The target was bleomycin resistance protein from the Bacteroidota/Chlorobiota group.

Target sequence: MVKAKLTGSAAILLVSDIDISAEYYRSKLGFESVRFYGDPHDFCILGRDGYYLMLTKATAEETIIPNWKLKEKTSNVYFWVDDAEKIYNEYLERGVEIDYTLYITHYNVKEFGVSDPDGYDISFGELLK

Starting antibody Fv, numbered sequentially along each chain: VH: QVQLVESGGGVVQPGGSLRLSCAASGFTFSDSAMHWVRQVPGKGLEWVAIIAKDSSIKYYADSVQGRFTISRDNSKKTLFLRMNSLRAEDTAVYYCAKWENDLQALAYWGQGTLVTVSS VL: DIQMTQSPSTLSASVGDRVTITCRASQGINKLLAWYQQKPGKAPKLLIYKISNLQSGVPSRFSGSGSGTEFTLTITSLQPEDFATYYCQQNYLGSTFGQGTKVEIK

This is the structural model for those sequences.
Amino acid sequence: MVKAKLTGSAAILLVSDIDISAEYYRSKLGFESVRFYGDPHDFCILGRDGYYLMLTKATAEETIIPNWKLKEKTSNVYFWVDDAEKIYNEYLERGVEIDYTLYITHYNVKEFGVSDPDGYDISFGELLK
Amino acid sequence: QVQLVESGGGVVQPGGSLRLSCAASGFTFSDSAMHWVRQVPGKGLEWVAIIAKDSSIKYYADSVQGRFTISRDNSKKTLFLRMNSLRAEDTAVYYCAKWENDLQALAYWGQGTLVTVSS
Amino acid sequence: DIQMTQSPSTLSASVGDRVTITCRASQGINKLLAWYQQKPGKAPKLLIYKISNLQSGVPSRFSGSGSGTEFTLTITSLQPEDFATYYCQQNYLGSTFGQGTKVEIK
Repeated sequence: MVKAKLTGSAAILLVSDIDISAEYYRSKLGFESVRFYGDPHDFCILGRDGYYLMLTKATAEETIIPNWKLKEKTSNVYFWVDDAEKIYNEYLERGVEIDYTLYITHYNVKEFGVSDPDGYDISFGELLK
Repeated sequence: QVQLVESGGGVVQPGGSLRLSCAASGFTFSDSAMHWVRQVPGKGLEWVAIIAKDSSIKYYADSVQGRFTISRDNSKKTLFLRMNSLRAEDTAVYYCAKWENDLQALAYWGQGTLVTVSS
Repeated sequence: DIQMTQSPSTLSASVGDRVTITCRASQGINKLLAWYQQKPGKAPKLLIYKISNLQSGVPSRFSGSGSGTEFTLTITSLQPEDFATYYCQQNYLGSTFGQGTKVEIK
């Protein structure tokens, strides 16, 4: 008997404006695969390098609260990358708002973070050998 | 008008402990990463530590890793540096400094507080 | 760690002189280089960020340039208030200061 396997994962982020957020992830963070749903748009799937994020539109009554405002030591998305320095330089070149600059942790992860239009922290980390 | 005021410096014996504070005003403290930088009298500047706005990220210079702890209380607009296992080479003026994200630099500094580690 | 090496360690100059201070990084640091001025008994003051941008309130006689691993701070007409110690700092990978350059009268 062959057990089923996970084949991926994706965060679903509540955003204030689907079109603004999708354009940011596409043009600034390199999520070039963009698929919209709804008329007007109320959901979006973003892809880069075979990894995905999903966006859902907040209603007028909903308040967007990034994880870091609710609890310390949280971010909304963490991507493992093969070369943190290369992605870091890519984002600096594109004028991305850096939340925290590149550092090496004492447990050998090279990482940095960026902010999105709704204040979500998106982190990128490379496990060093 | 951004103001940073350090306190808690003093004389301490080797192996002792000390806690520095930095009172912040004139900006939204919870939106800024904060740093500690030190300077041995008559010598150059040495970066010590950073804490992210939400305390989720803390990094230290190798020289203090495992001995110093950076922390913050956003409700009190205060940055801290807990220094344990102090050594003679930790003798310095300690500055707190505000990271300015748009500039990617330390735009505002306090006046510093002197820590002296001597027998 | 990225080492930042300044030269010269000390320079003597007269009011009105053009002075140049060099900072060399041990590897590329993109544009994440800052310059600070420090007078005795005072905290450092940010002069220049991202290689060449002047901080608000900094006189136009200060300028920064460079790329890759070599960076320069220039004062085009030295004033009496410019006698101080100058530090470069990289913020690309961790954070590191240069050892400082003291600019002295005469």

All structures and effects below came from comparing computed models, and none was measured.

The first variant replaced L with G at VL position 32 and Y with G at VL position 92. VL L32 had rested against target Y88, while VL Y92, in CDR-L3, had packed on target E85, Y88 and N89 and hydrogen-bonded to E85 and N89. The predicted interface became much weaker than in the starting design. No reliable pose emerged, probably because glycine left this helical patch uncovered.

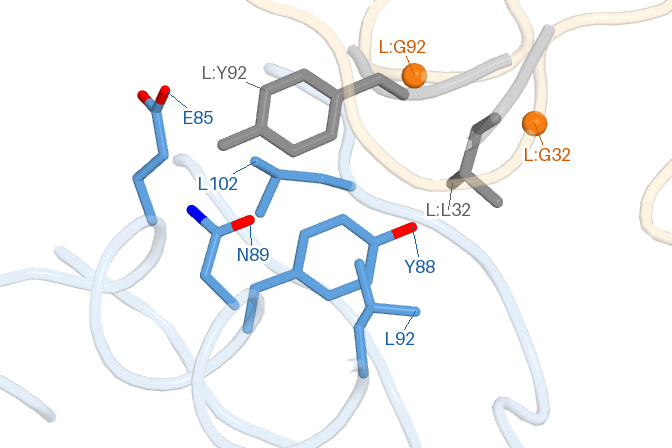
VL Y92G and L32G laid onto the earlier pose near target E85, Y88 and N89, with old side chains gray, new ones orange and target residues blue. In every panel, a dashed line is a polar contact in that particular model; the text counts only contacts that most of the models share.

Next came I to V at VH position 50, which had touched target Y103, and Y to W at VL position 92. Predicted affinity fell. Valine still reached Y103. Tryptophan packed on target E85, Y88 and L102 but lacked tyrosine's hydrogen bonds, suggesting that a ring alone was insufficient. VH K53 also exchanged its salt bridge to target D99 for one to E97.

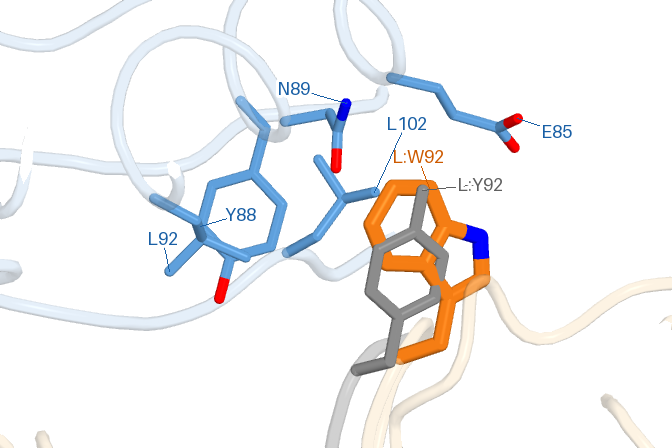
VL Y92W beside target E85, Y88, N89 and L102.

D to S at VH position 54 was paired with Y to R at VL position 92. The aspartate, in CDR-H2, had lain against target W68, near the similarly charged D121. These replacements severely impaired predicted binding. The model found no dependable pose, so any relief of charge repulsion could not be assessed.

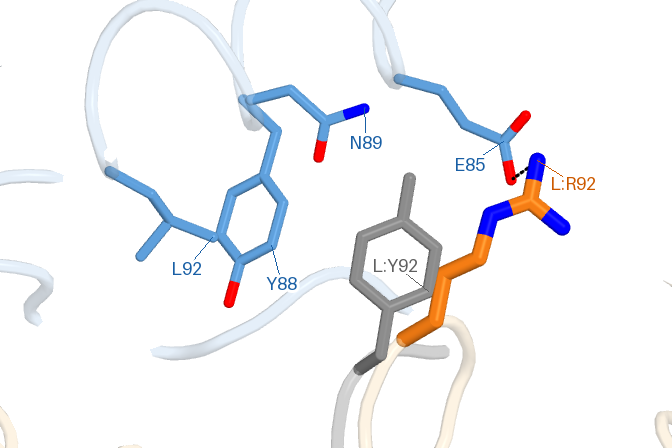
VL Y92R with target E85, Y88 and N89.

Another variant carried I to V at VH position 57, which had packed on target Y100, and Y to E at VL position 92. It was predicted to associate far less readily than the starting design. Its placement was uncertain, though glutamate would plausibly have been repelled by target E85.

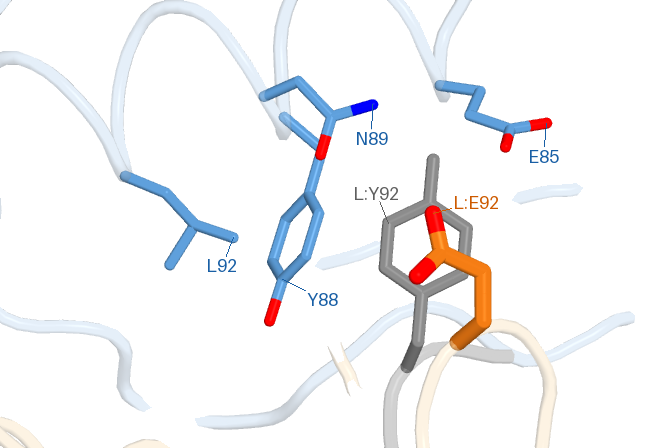
VL Y92E near target E85, Y88 and N89.

S to L at VH position 30, which had grazed target W68, accompanied L to K at VL position 32, the neighbor of target Y88. The modelled binder appeared to hold the target much less tightly. No convincing pose formed. Putting a charge into a hydrophobic contact may have been costly, but the replacements were not tested separately.

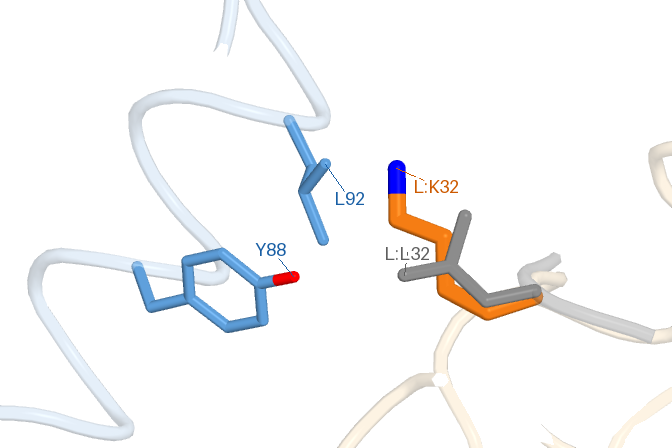
VL L32K laid onto the earlier pose beside target Y88 and L92.

The following variant combined Y to F at VH position 59, N to D at VL position 91 and Y to F at VL position 92. VH Y59 had packed on target Y103 and T105 and hydrogen-bonded to E111, while VL N91 had brushed target Y88 and T101. The computed interface became far weaker, with no trustworthy pose. Losing the tyrosine hydroxyls was a possible cause, as was the added charge.

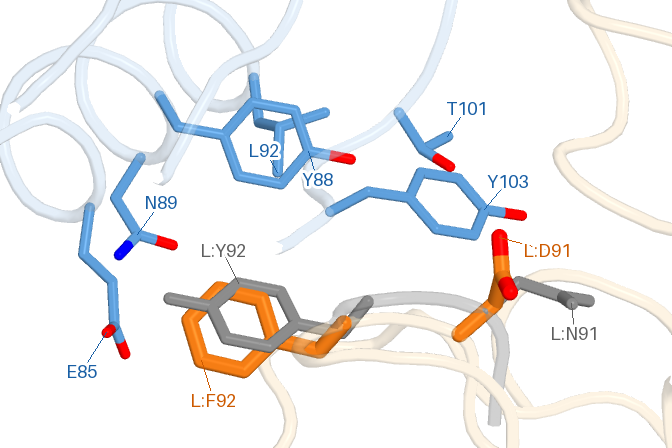
VL Y92F and N91D laid onto the earlier pose near target E85, Y88, N89 and T101.

D to R at VH position 54, beside target W68 and D121, was then combined with I to V at VH position 57, on target Y100. Predicted affinity rose, and this variant became the current lead. Arginine kept the W68 contact and hydrogen-bonded to target S115, while valine stayed on Y100. Removing the repulsion with D121 probably helped, although neither replacement was isolated. Valine's tolerance here pointed to VL E92 as the likelier problem in their earlier pairing.

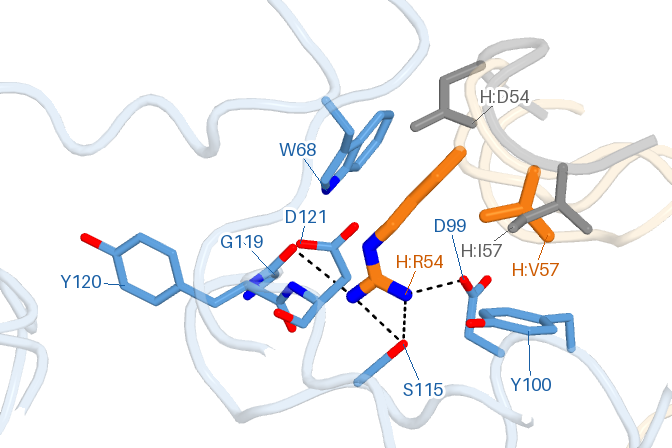
VH D54R and I57V among target W68, Y100, S115 and D121.

On the current lead, V to N at VH position 57, still against target Y100, joined Y to R at VL position 92. The pair greatly impaired predicted binding and left the pose unresolved. Arginine might have seemed a match for target E85, but neither variant containing it docked convincingly.

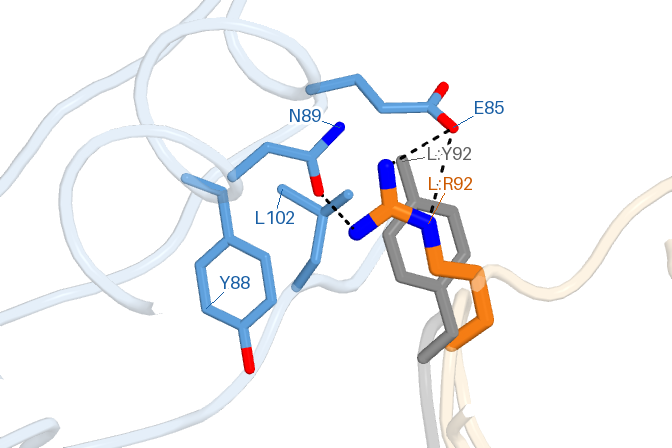
VL Y92R alongside target E85, Y88, N89 and L102.

The next replacements were D to E at VH position 31, N to T at VH position 101 and L to F at VL position 93. VH D31 had made no consistent contact, VH N101 had skimmed target E97 and I98, and VL L93 had packed on target L102, Y103 and I104. This variant was predicted to associate more readily and became the current lead. The longer glutamate reached target W68 and formed a salt bridge with K69, phenylalanine covered the same hydrophobic stretch as leucine, and threonine remained peripheral. The salt bridge and the larger ring could each have contributed.

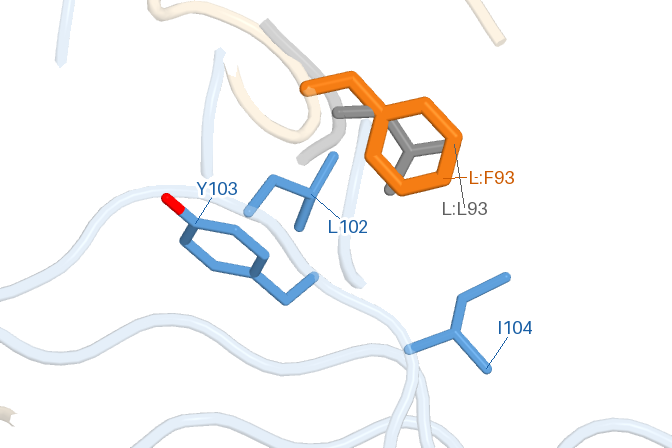
VL L93F against target L102, Y103 and I104.

N to Q at VL position 91 came with Y to L at VL position 92. In the current lead, the backbone of VL N91 had hydrogen-bonded to target T101, and VL Y92 had added packing on target L92 and a backbone hydrogen bond to Y88. Modelled binding appeared much looser, without a credible pose. Leucine could not have supplied tyrosine's polar tip, which may have mattered.

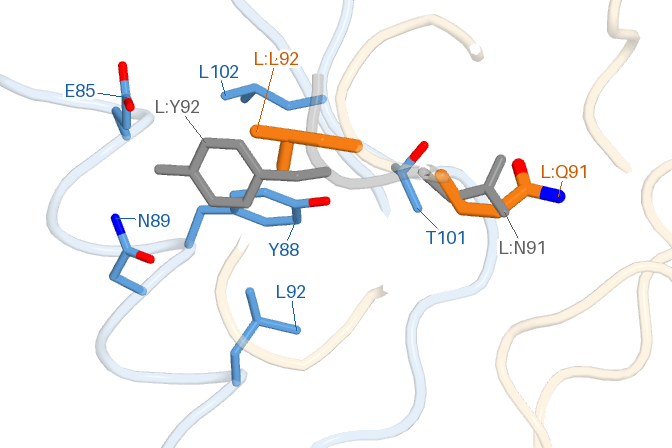
VL Y92L and N91Q laid onto the earlier pose near target E85, Y88, N89 and T101.

S to V at VH position 30, at the edge of target W68, was tried with F to Y at VL position 93, on target L102, Y103 and I104. The predicted interface became weaker. Tyrosine kept those partners, and valine packed on W68 while VH E31 lost its packing there. Competition for W68 or a hydroxyl in hydrophobic surroundings might have been responsible, but the contacts did not settle it.

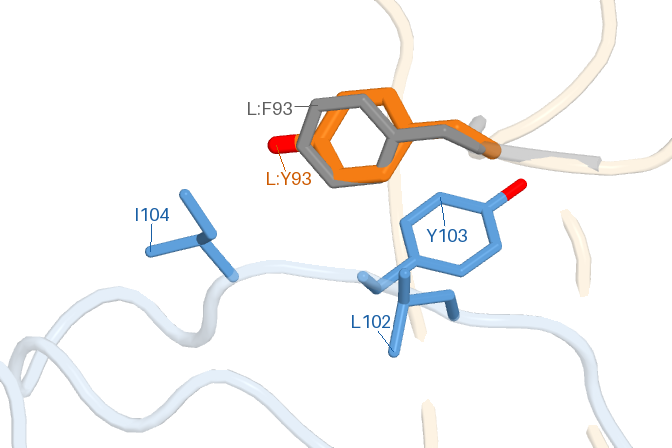
VL F93Y beside target L102, Y103 and I104.

A further variant had N to G at VL position 30 and Y to N at VL position 92. VL N30 had hydrogen-bonded to target N89 and E93 and touched target L92. Computed affinity fell sharply, and no pose was dependable. Both replacements removed partners of target N89, presumably loosening the grip on that helix.

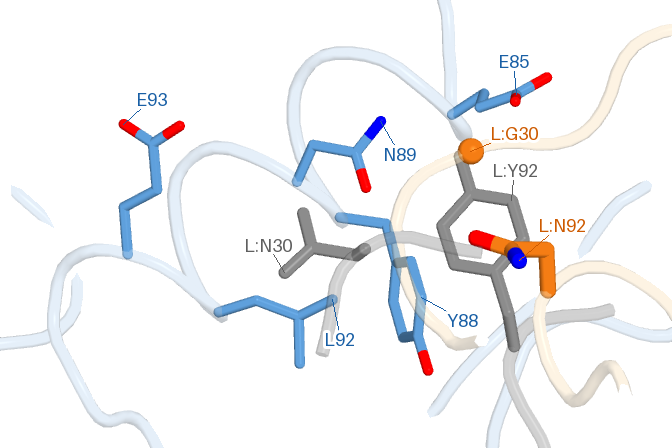
VL Y92N and N30G near target E85, Y88, N89 and E93.

R to K at VH position 54, T to M at VH position 101 and Y to W at VL position 92 followed. VH R54 had by then packed on target W68 and S75 and formed a salt bridge with D121, while VH T101 had only skirted target E97, I98 and D99. Together the replacements badly impaired predicted binding. With no reliable pose, it remained unclear whether lysine could stand in for arginine.

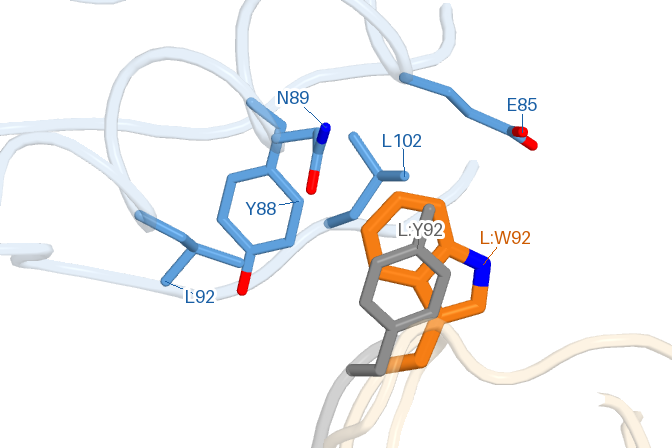
VL Y92W with target E85, Y88, N89 and L102.

R to L at VH position 54, the partner of target D121, was paired with Y to S at VL position 92. The variant was expected to associate far less readily than the current lead. It did not settle into a pose, plausibly because leucine could form no salt bridge and serine was too small to span the helix.

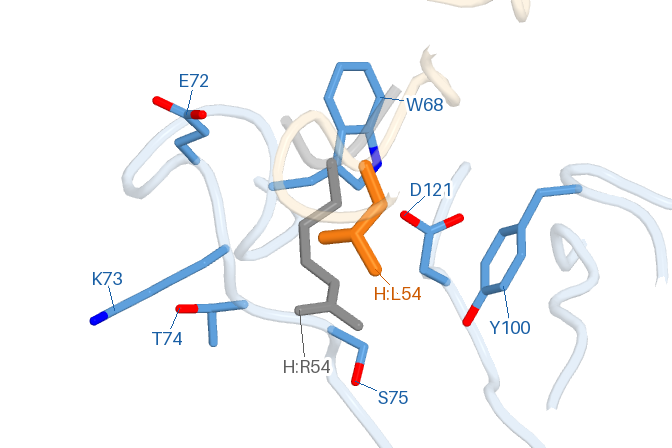
VH R54L among target W68, S75 and D121.

K to I at VL position 31 accompanied G to S at VL position 94. The lysine had no consistent target contact, and the glycine had hydrogen-bonded to target L102, backbone to backbone. The modelled binder appeared to bind more tightly and became the current lead. Serine kept that bond and added a backbone hydrogen bond to target T101, while isoleucine made no steady contact. VH Y59 also gained a bond to the T101 backbone, and VH V57 reached target Y103 as VH W47 and I50 left it. A better fit around T101 was a plausible, though unisolated, explanation.

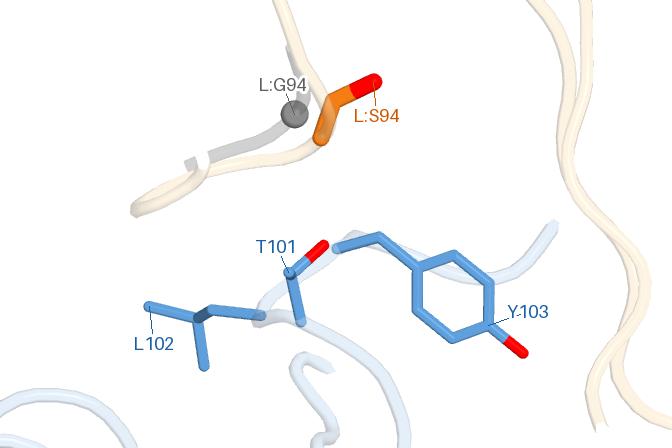
VL G94S next to target T101, L102 and Y103.

S to R at VH position 55 and Y to S at VH position 59 were combined with Y to L at VL position 92. VH S55 had hydrogen-bonded to target E72, and VH Y59 had packed on target Y100 and Y103 while bonding to T101. The predicted interface became far weaker, with no credible pose. Losing aromatic contacts on both chains probably contributed.

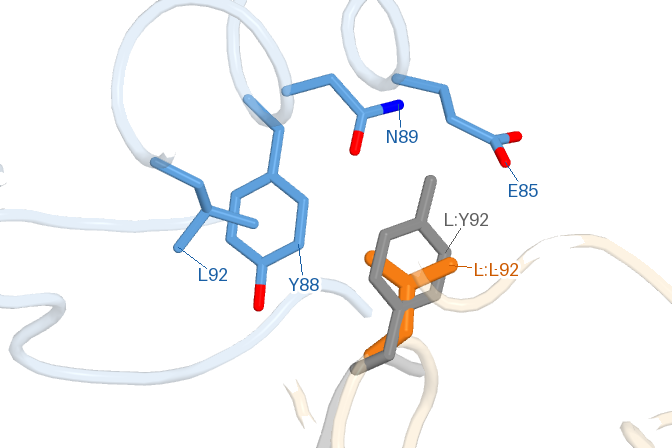
VL Y92L near target E85, Y88 and N89.

S to R at VH position 30, bordering target W68, was introduced with V to A at VH position 57, which had touched target Y100 and Y103. Predicted affinity fell steeply. Arginine packed on W68 but sat near the positive target K69, and alanine no longer reached Y103. Repulsion and lost packing likely outweighed new bonds from VH R54 to target Y100 and E111.

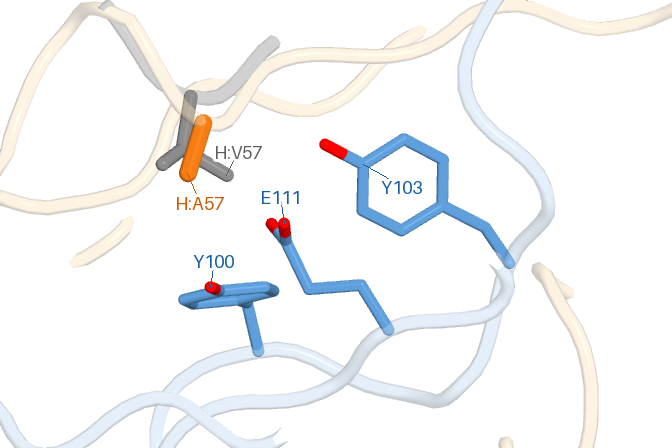
VH V57A with target Y100, Y103 and E111.

The best design overall was predicted to bind far better than the start, with a confidently modelled interface. It carried VH D31E, D54R, I57V and N101T, and VL K31I, L93F and G94S.

Final sequence: VH: QVQLVESGGGVVQPGGSLRLSCAASGFTFSESAMHWVRQVPGKGLEWVAIIAKRSSVKYYADSVQGRFTISRDNSKKTLFLRMNSLRAEDTAVYYCAKWETDLQALAYWGQGTLVTVSS VL: DIQMTQSPSTLSASVGDRVTITCRASQGINILLAWYQQKPGKAPKLLIYKISNLQSGVPSRFSGSGSGTEFTLTITSLQPEDFATYYCQQNYFSSTFGQGTKVEIK

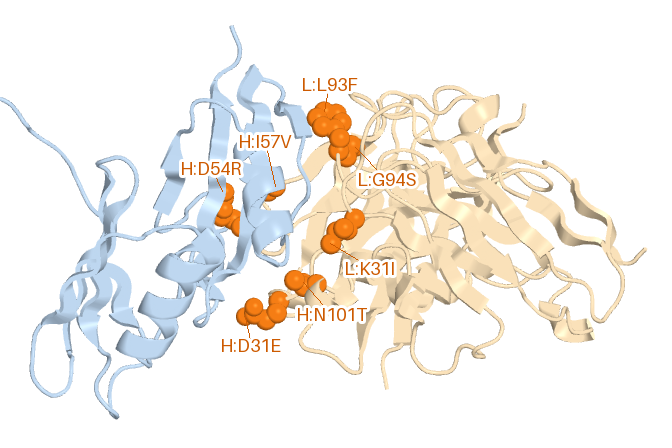
The final complex, with the target pale blue, the binder pale orange and side chains that differ from the start as orange spheres.

The predictions favored tyrosine at VL 92, offering a ring and a hydroxyl to the target helix around E85, Y88 and N89, supported by VL N30 and L32. Every variant that replaced it fared worse, though always alongside other changes. Along target Y100 to I104, they favored hydrophobic packing from VH V57, VH Y59 and VL F93, with backbone hydrogen bonding from VL S94. Around target W68, they favored long, complementary charges: VH E31 toward target K69 and VH R54 toward target D121. The models argued against placing like charges near those target residues, enlarging VH S30, shrinking VH 57 below valine, or stripping the rings and hydroxyls from the interface tyrosines.